# Side-chain swaps in a nanobody designed against a gammaproteobacterial CoA-binding protein

The starting design was a 120-residue nanobody (VHH), modelled against a largely helical patch on a CoA-binding protein from a Gammaproteobacteria bacterium. All structures and binding outcomes described here were computed, and none was measured.

Target sequence: MALSVAIIGASHKAQRYAYKAQVMLMDYKHTVFPVSGNGREILGVEGYNSIKQITHPVDTVTFYLNAGLHENIKQDVLSIKPRRIIFNPGTESTKLEQFYQQHGIETLEACTLVMLRTDQFE

Starting nanobody: DVQLVESGGGLVQPGGSLRLSCAASGDISGIAFMGWYRQAPGKQRELVATIGSGGLTYYADSVKGRFTISRDNAKNTVYLQMNSLRPEDTAVYYCNAFVIDGRGRLSDYWGQGTLVTVSS

Structure prediction before any mutation:
Amino acid sequence: MALSVAIIGASHKAQRYAYKAQVMLMDYKHTVFPVSGNGREILGVEGYNSIKQITHPVDTVTFYLNAGLHENIKQDVLSIKPRRIIFNPGTESTKLEQFYQQHGIETLEACTLVMLRTDQFE
Amino acid sequence: DVQLVESGGGLVQPGGSLRLSCAASGDISGIAFMGWYRQAPGKQRELVATIGSGGLTYYADSVKGRFTISRDNAKNTVYLQMNSLRPEDTAVYYCNAFVIDGRGRLSDYWGQGTLVTVSS
Repeated sequence: MALSVAIIGASHKAQRYAYKAQVMLMDYKHTVFPVSGNGREILGVEGYNSIKQITHPVDTVTFYLNAGLHENIKQDVLSIKPRRIIFNPGTESTKLEQFYQQHGIETLEACTLVMLRTDQFE
Repeated sequence: DVQLVESGGGLVQPGGSLRLSCAASGDISGIAFMGWYRQAPGKQRELVATIGSGGLTYYADSVKGRFTISRDNAKNTVYLQMNSLRPEDTAVYYCNAFVIDGRGRLSDYWGQGTLVTVSS
């Protein structure tokens, strides 16, 4: 089943895990919305420099952004009302998870790449 | 571990064609996607094309319409058909595989590279 996924901390650099996650998400036929500081197109897909610019429903937000920077945009993330947020390794924050859970959003500490490989993403 | 062996590089005139091959062997069950990269002298390595197990193909703008990536799953081999070659395509071409193993470990594997020279 295809999901709509925002990638926060998206990268055009092929060595970055956010890039690899975008390759796999697209290969699994999900719709992706890459969000990065410059909003540049990545892998042929329109980029955004703020999650608020996404005018389509977003099911999942996957984070490749450290908790300190994430704190600055948590209200924007909340405003798009995702079903769930994935904290990839190195991005975890109990404070942020509690914030989203108090607003009814599911939070997961997991590697998006591993979830895709093991059929646990959908 | 995964081993990648590239072949097919060489000297070709502008407008010519070459086909690169990358055979994957070893612990290949975890390969999520493969790709071709290139590095010209004095330049950074850049992505040329990507191919995913689910059928995704992606091409850099500089090669779109001229290069075609394909895969033979039975042989665990990825090909890069390079047509209408230009001097700017001169580079060492590297095969890459991104692997997620059964324990969830993430690794990139690289071939040793194959030289493509486009010159009159």

Residues are numbered sequentially along each chain, without an antibody numbering scheme. In CDR1, Ala32 lay against target Met24, and Phe33 against target Lys20, Val23 and Met24. CDR2 gathered around target Asp27, hydrogen bonding to it through the backbone of Ser53, Gly54, Gly55 and Leu56, while Tyr58 rested on target Leu43. In CDR3, Phe98, Ile100 and Leu106 converged on target Leu113, and Asp108 paired with target Lys20. Framework Tyr37 touched target Ala14.

Each design carried one swap in the nanobody and was compared with the parent, meaning the best design up to that point.

## 1. Glycine 54 to asparagine

Swapping glycine 54 for asparagine was predicted to reduce binding sharply. The backbone of this CDR2 glycine had hydrogen bonded to target Asp27 and Lys29, but the variant could not be placed reliably on the target. Asparagine may have disturbed the local bonding, although the cause remained unclear.

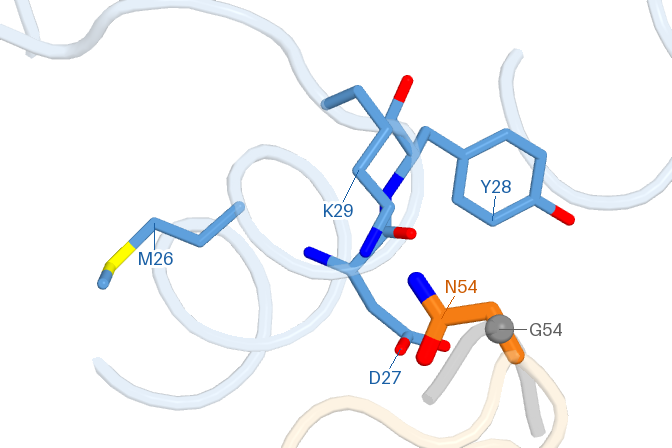
Gly54 (gray) to Asn (orange), laid onto the parent's pose, with target Met26, Asp27, Tyr28 and Lys29 (blue). Dashes in these pictures mark polar contacts in a single prediction; a bond that most other predictions lack is treated as absent in the text.

## 2. Leucine 106 to proline

The predicted effect of changing leucine 106 to proline was much weaker binding. Leu106, in CDR3, had nestled against target Tyr17 and Leu113, and no dependable complex emerged without it. Proline has a shorter reach and restricts the backbone, so it may have both removed hydrophobic contact and bent the loop.

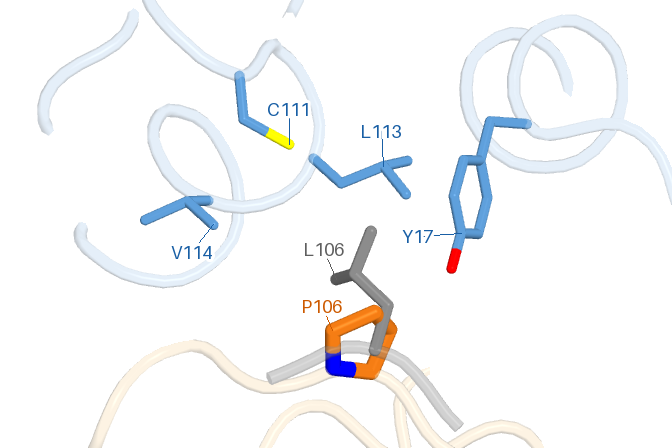
Leu106 to Pro, with target Tyr17, Cys111, Leu113 and Val114.

## 3. Aspartate 108 to valine

The aspartate 108 to valine variant was expected to be far less able to bind. Asp108, in CDR3, had formed a salt bridge with target Lys20. Valine cannot balance that positive charge, which plausibly explains why the model found no convincing arrangement of the two proteins.

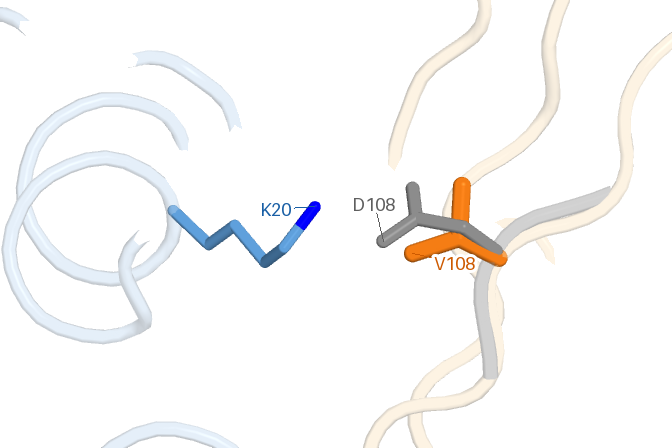
Asp108 to Val, laid onto the parent's pose, with target Lys20.

## 4. Leucine 56 to alanine

For leucine 56 to alanine, the prediction was a large loss of binding. Leu56 had covered target Val23, Met26 and Asp27 while its backbone bonded to Asp27. The variant's position on the target was uncertain. A methyl group was probably too small to fill this stretch of helix surface and steady CDR2.

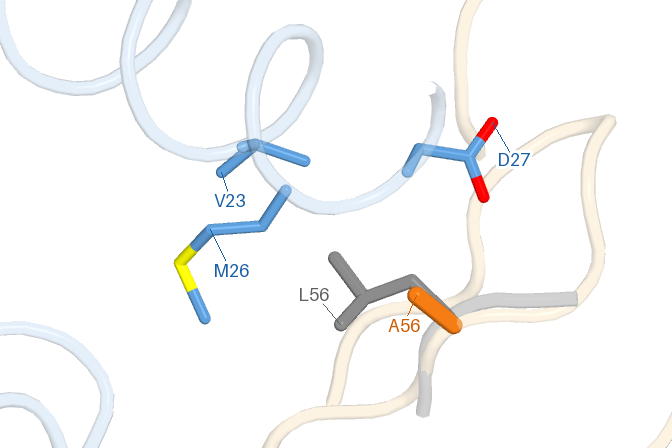
Leu56 to Ala, with target Val23, Met26 and Asp27.

## 5. Threonine 50 to lysine

Binding was computed to become much weaker when threonine 50 was swapped for lysine. This CDR2 threonine had only grazed target Tyr19 and Val23, yet the variant gave no trustworthy binding mode. Light contact need not mean spare room, and a long, charged side chain may have been hard to accommodate beside these largely nonpolar residues.

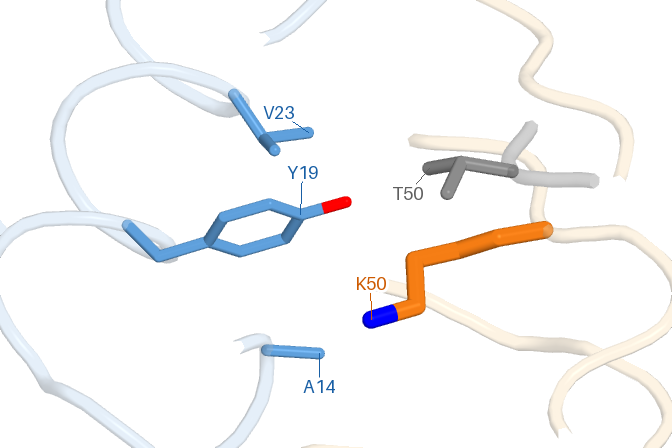
Thr50 to Lys, with target Ala14, Tyr19 and Val23.

## 6. Glycine 30 to leucine

Changing glycine 30 to leucine was expected to leave the nanobody far less able to bind. Gly30, in CDR1, had made only marginal contact with target Arg117, and the variant could not be positioned with confidence. So slight a contact does not explain the loss, though crowding or a change in loop shape was possible.

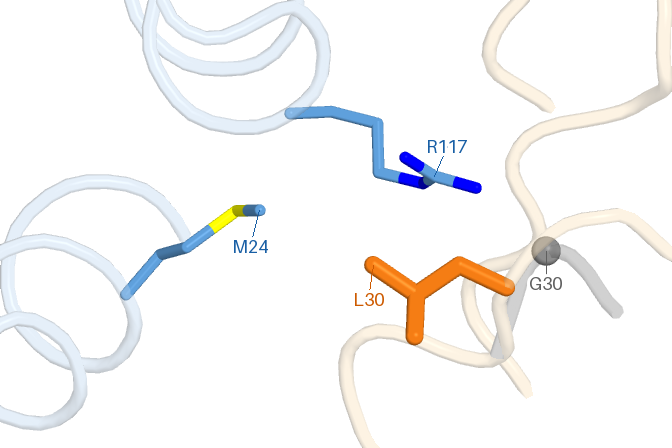
Gly30 to Leu, with target Met24 and Arg117.

## 7. Glycine 55 to alanine

Glycine 55 to alanine was predicted to reduce binding greatly. The Gly55 backbone had been part of the CDR2 cluster bonded to target Asp27, and adding just a methyl group left the complex poorly defined. Glycine reaches backbone angles that are costly for other residues, and the turn may have depended on that freedom.

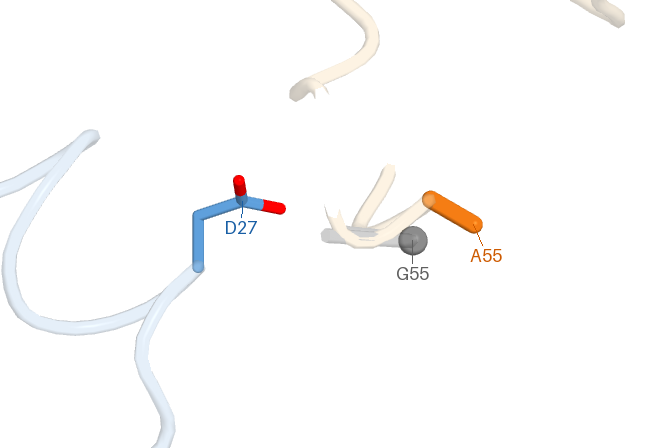
Gly55 to Ala, with target Asp27.

## 8. Serine 53 to arginine

The modelled effect of serine 53 to arginine in this parent was weaker binding. Arg53 kept the backbone hydrogen bond to target Asp27 but brought its positive charge close to target Arg117. Nanobody Gly54 also lost its bond to target Lys29, and Leu56 its contact with target Val23. Repulsion between the arginines may have nudged CDR2 out of place.

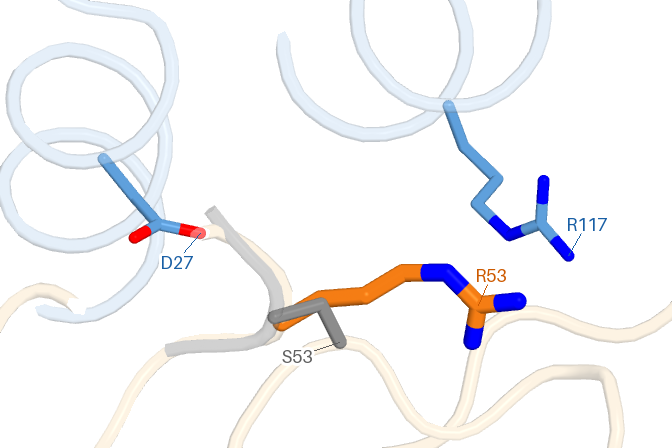
Ser53 to Arg, with target Asp27 and Arg117.

## 9. Glycine 55 to asparagine

The glycine 55 to asparagine variant was expected to bind much less well. Where the glycine backbone had bonded to target Asp27, no reliable geometry could be assigned. Asparagine often substitutes for glycine in turns, so its result, together with that of alanine, suggested little tolerance for a side chain here.

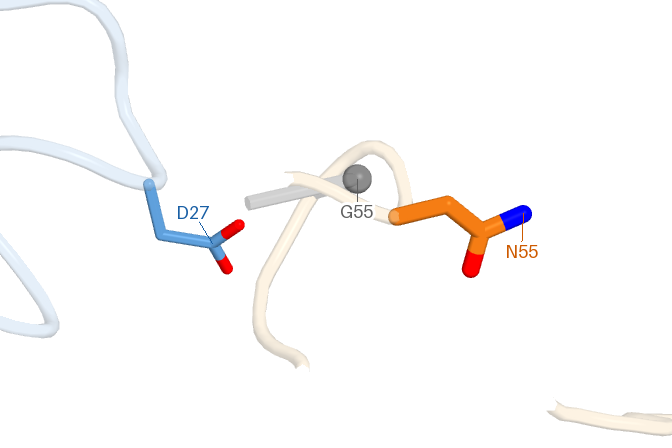
Gly55 to Asn, laid onto the parent's pose, with target Asp27.

## 10. Glycine 54 to serine

For glycine 54 to serine, the prediction was reduced binding. Ser54 kept the backbone bond to target Asp27 and added hydroxyl bonds to that residue's backbone and side chain, while nanobody Ser53 also gained a bond to Asp27. However, position 54 no longer bonded to target Lys29, Gly55 lost its bond to Asp27, and Leu56 came off target Val23. The new hydrogen bonds apparently did not repay the rearrangement, and the starting design remained the parent.

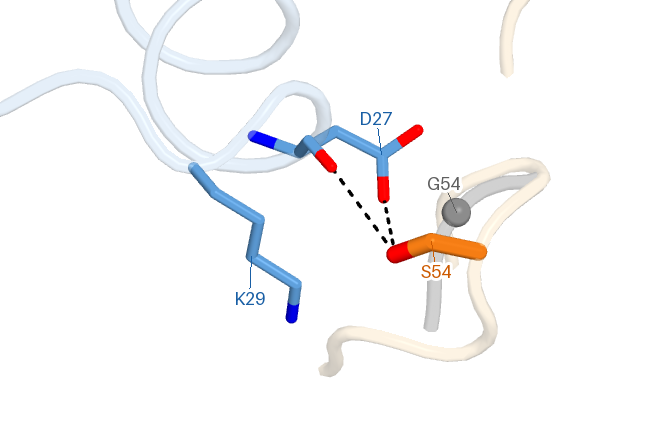
Gly54 to Ser, with target Asp27 and Lys29.

## 11. Tyrosine 58 to phenylalanine

Binding was computed to become stronger with tyrosine 58 changed to phenylalanine. Both rings rested on target Leu43, in a loop, so the contacts did not account for the gain. Removing the hydroxyl may have suited this nonpolar neighbour better. This design became the parent.

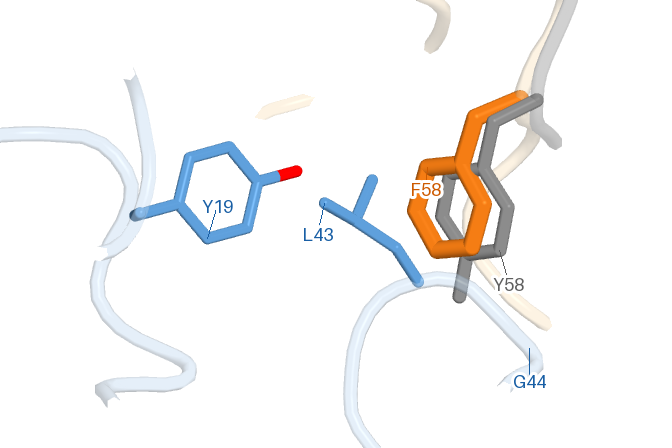
Tyr58 to Phe, with target Tyr19, Leu43 and Gly44.

## 12. Leucine 56 to tyrosine

Swapping leucine 56 for tyrosine was expected to leave the nanobody less able to bind. Tyr56 touched the same target residues, Val23, Met26 and Asp27, and kept the backbone bond to Asp27, so no lost contact explained the decline. Taken with the alanine result, this suggested a site better matched to a medium-sized aliphatic group than to a small one or a polar ring. Leu56 was retained.

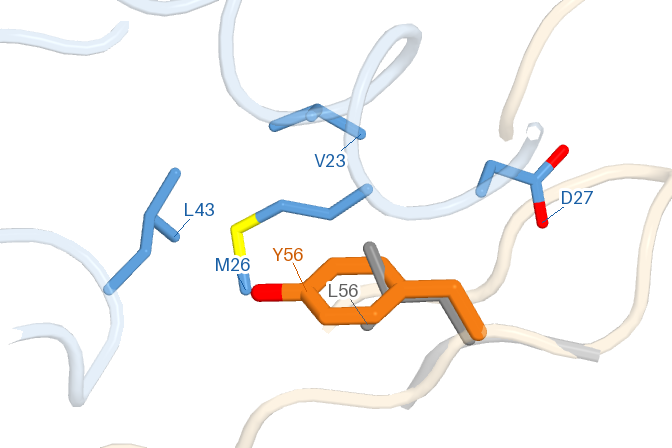
Leu56 to Tyr, with target Val23, Met26, Asp27 and Leu43.

## 13. Phenylalanine 33 to arginine

Phenylalanine 33 to arginine was predicted to reduce binding severely. The CDR1 ring had lain across target Lys20, Val23 and Met24, and the variant had no well-supported placement. Arginine would put a positive charge on a hydrophobic surface and next to a lysine, both probably unfavourable.

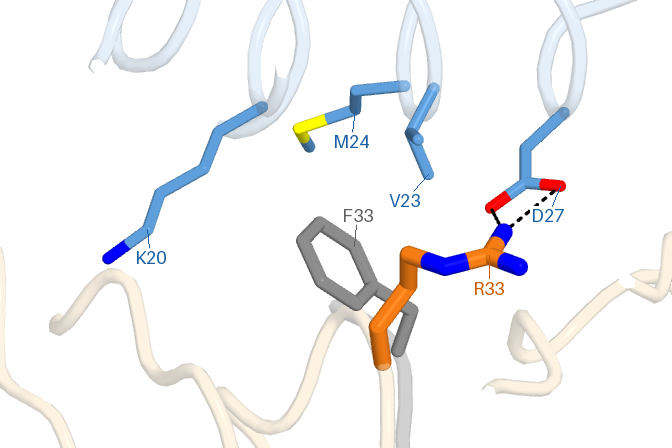
Phe33 to Arg, with target Lys20, Val23, Met24 and Asp27.

## 14. Serine 53 to arginine, with Phe58 present

The predicted effect of serine 53 to arginine in the Phe58 parent was stronger binding. Arg53 again preserved the backbone bond to target Asp27, but the close approach to target Arg117 and the neighbouring losses of design 8 did not recur. No new contact explained the gain. The opposite outcomes could reflect a subtle effect of Phe58 or variability in the modelling. This design became the parent.

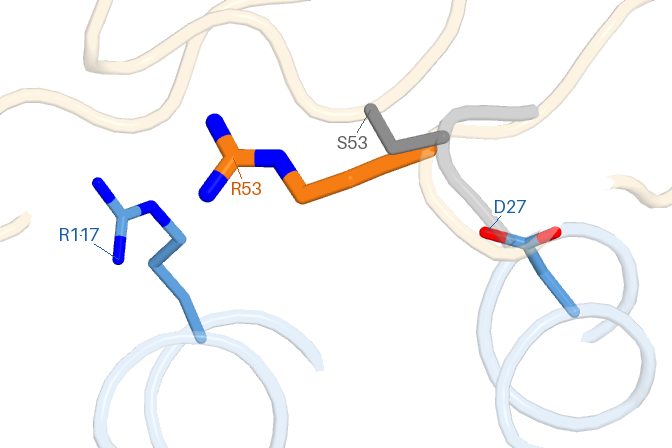
Ser53 to Arg in the Phe58 parent, with target Asp27 and Arg117.

## 15. Glycine 54 to arginine

The glycine 54 to arginine variant was expected to bind better. Arg54 gave up the backbone bond to target Lys29 but kept that to Asp27, lay along Asp27 and Tyr28, and formed a salt bridge with target Asp119. Its length and charge probably secured a partner unavailable to asparagine or serine, although those swaps were made in a different parent. Arg54 was carried forward alongside Arg53 and Phe58.

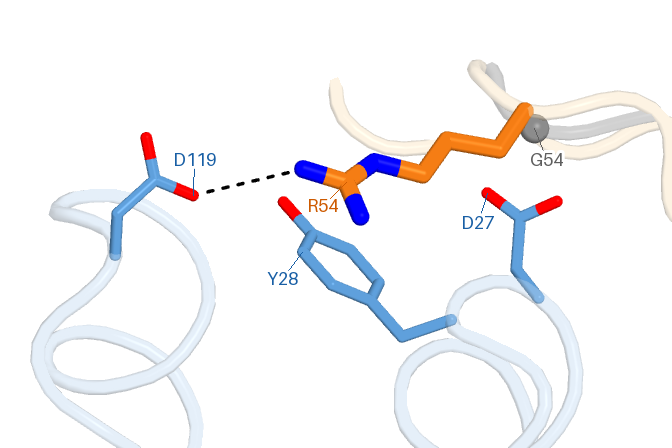
Gly54 to Arg, with target Asp27, Tyr28 and Asp119.

## 16. Glycine 104 to leucine

For glycine 104 to leucine, the prediction was essentially unchanged binding. Gly104, in CDR3, had just brushed target Val114, whereas leucine settled against both Val114 and Thr118. The added contact may have been too peripheral to matter, or offset by lost loop flexibility. The swap was not kept.

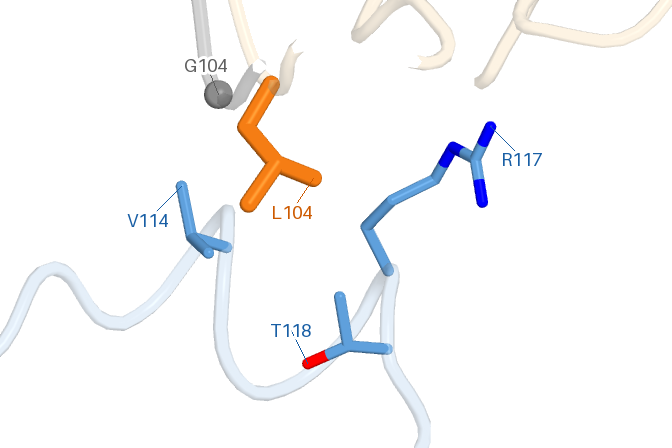
Gly104 to Leu, with target Val114, Arg117 and Thr118.

## The best design and the target's preferences

Design 15 was the best overall, combining Arg53, Arg54 and Phe58. It was predicted to bind far better than the starting design, with a confidently modelled interface that also included a backbone hydrogen bond from Ile100 to target Arg117.

Final nanobody: DVQLVESGGGLVQPGGSLRLSCAASGDISGIAFMGWYRQAPGKQRELVATIGRRGLTFYADSVKGRFTISRDNAKNTVYLQMNSLRPEDTAVYYCNAFVIDGRGRLSDYWGQGTLVTVSS

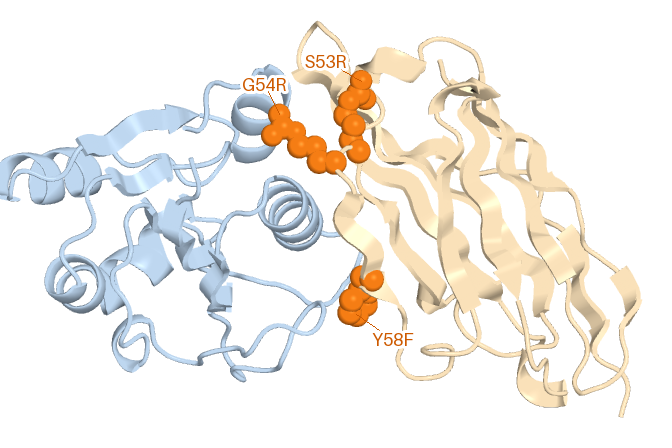
The whole final complex, with the target pale blue, the nanobody pale orange and the side chains that differ from the start as orange spheres.

The predictions favoured a CDR2 that held target Asp27 through the backbone of residues 53 to 56, with glycine at 55 and leucine at 56. At 54 they favoured a long, positive side chain reaching target Asp119, and at 58 a nonpolar ring against target Leu43. Arginine at 53 helped only in the Phe58 background, where it stayed clear of target Arg117.

Elsewhere, the models favoured an aromatic ring at 33 over target Val23 and Met24, a hydrophobic side chain at 106 against target Tyr17 and Leu113, and an acid at 108 facing target Lys20. Ala32, Tyr37, Phe98 and Ile100 also lined the interface but were never varied.

The predictions argued against positive charge at 33 or 50, leucine at 30, proline at 106, the short polar residues tried at 54, a side chain at 55, and shrinking or enlarging Leu56. Extra contact alone, as with Ser54 or Leu104, did not improve predicted binding.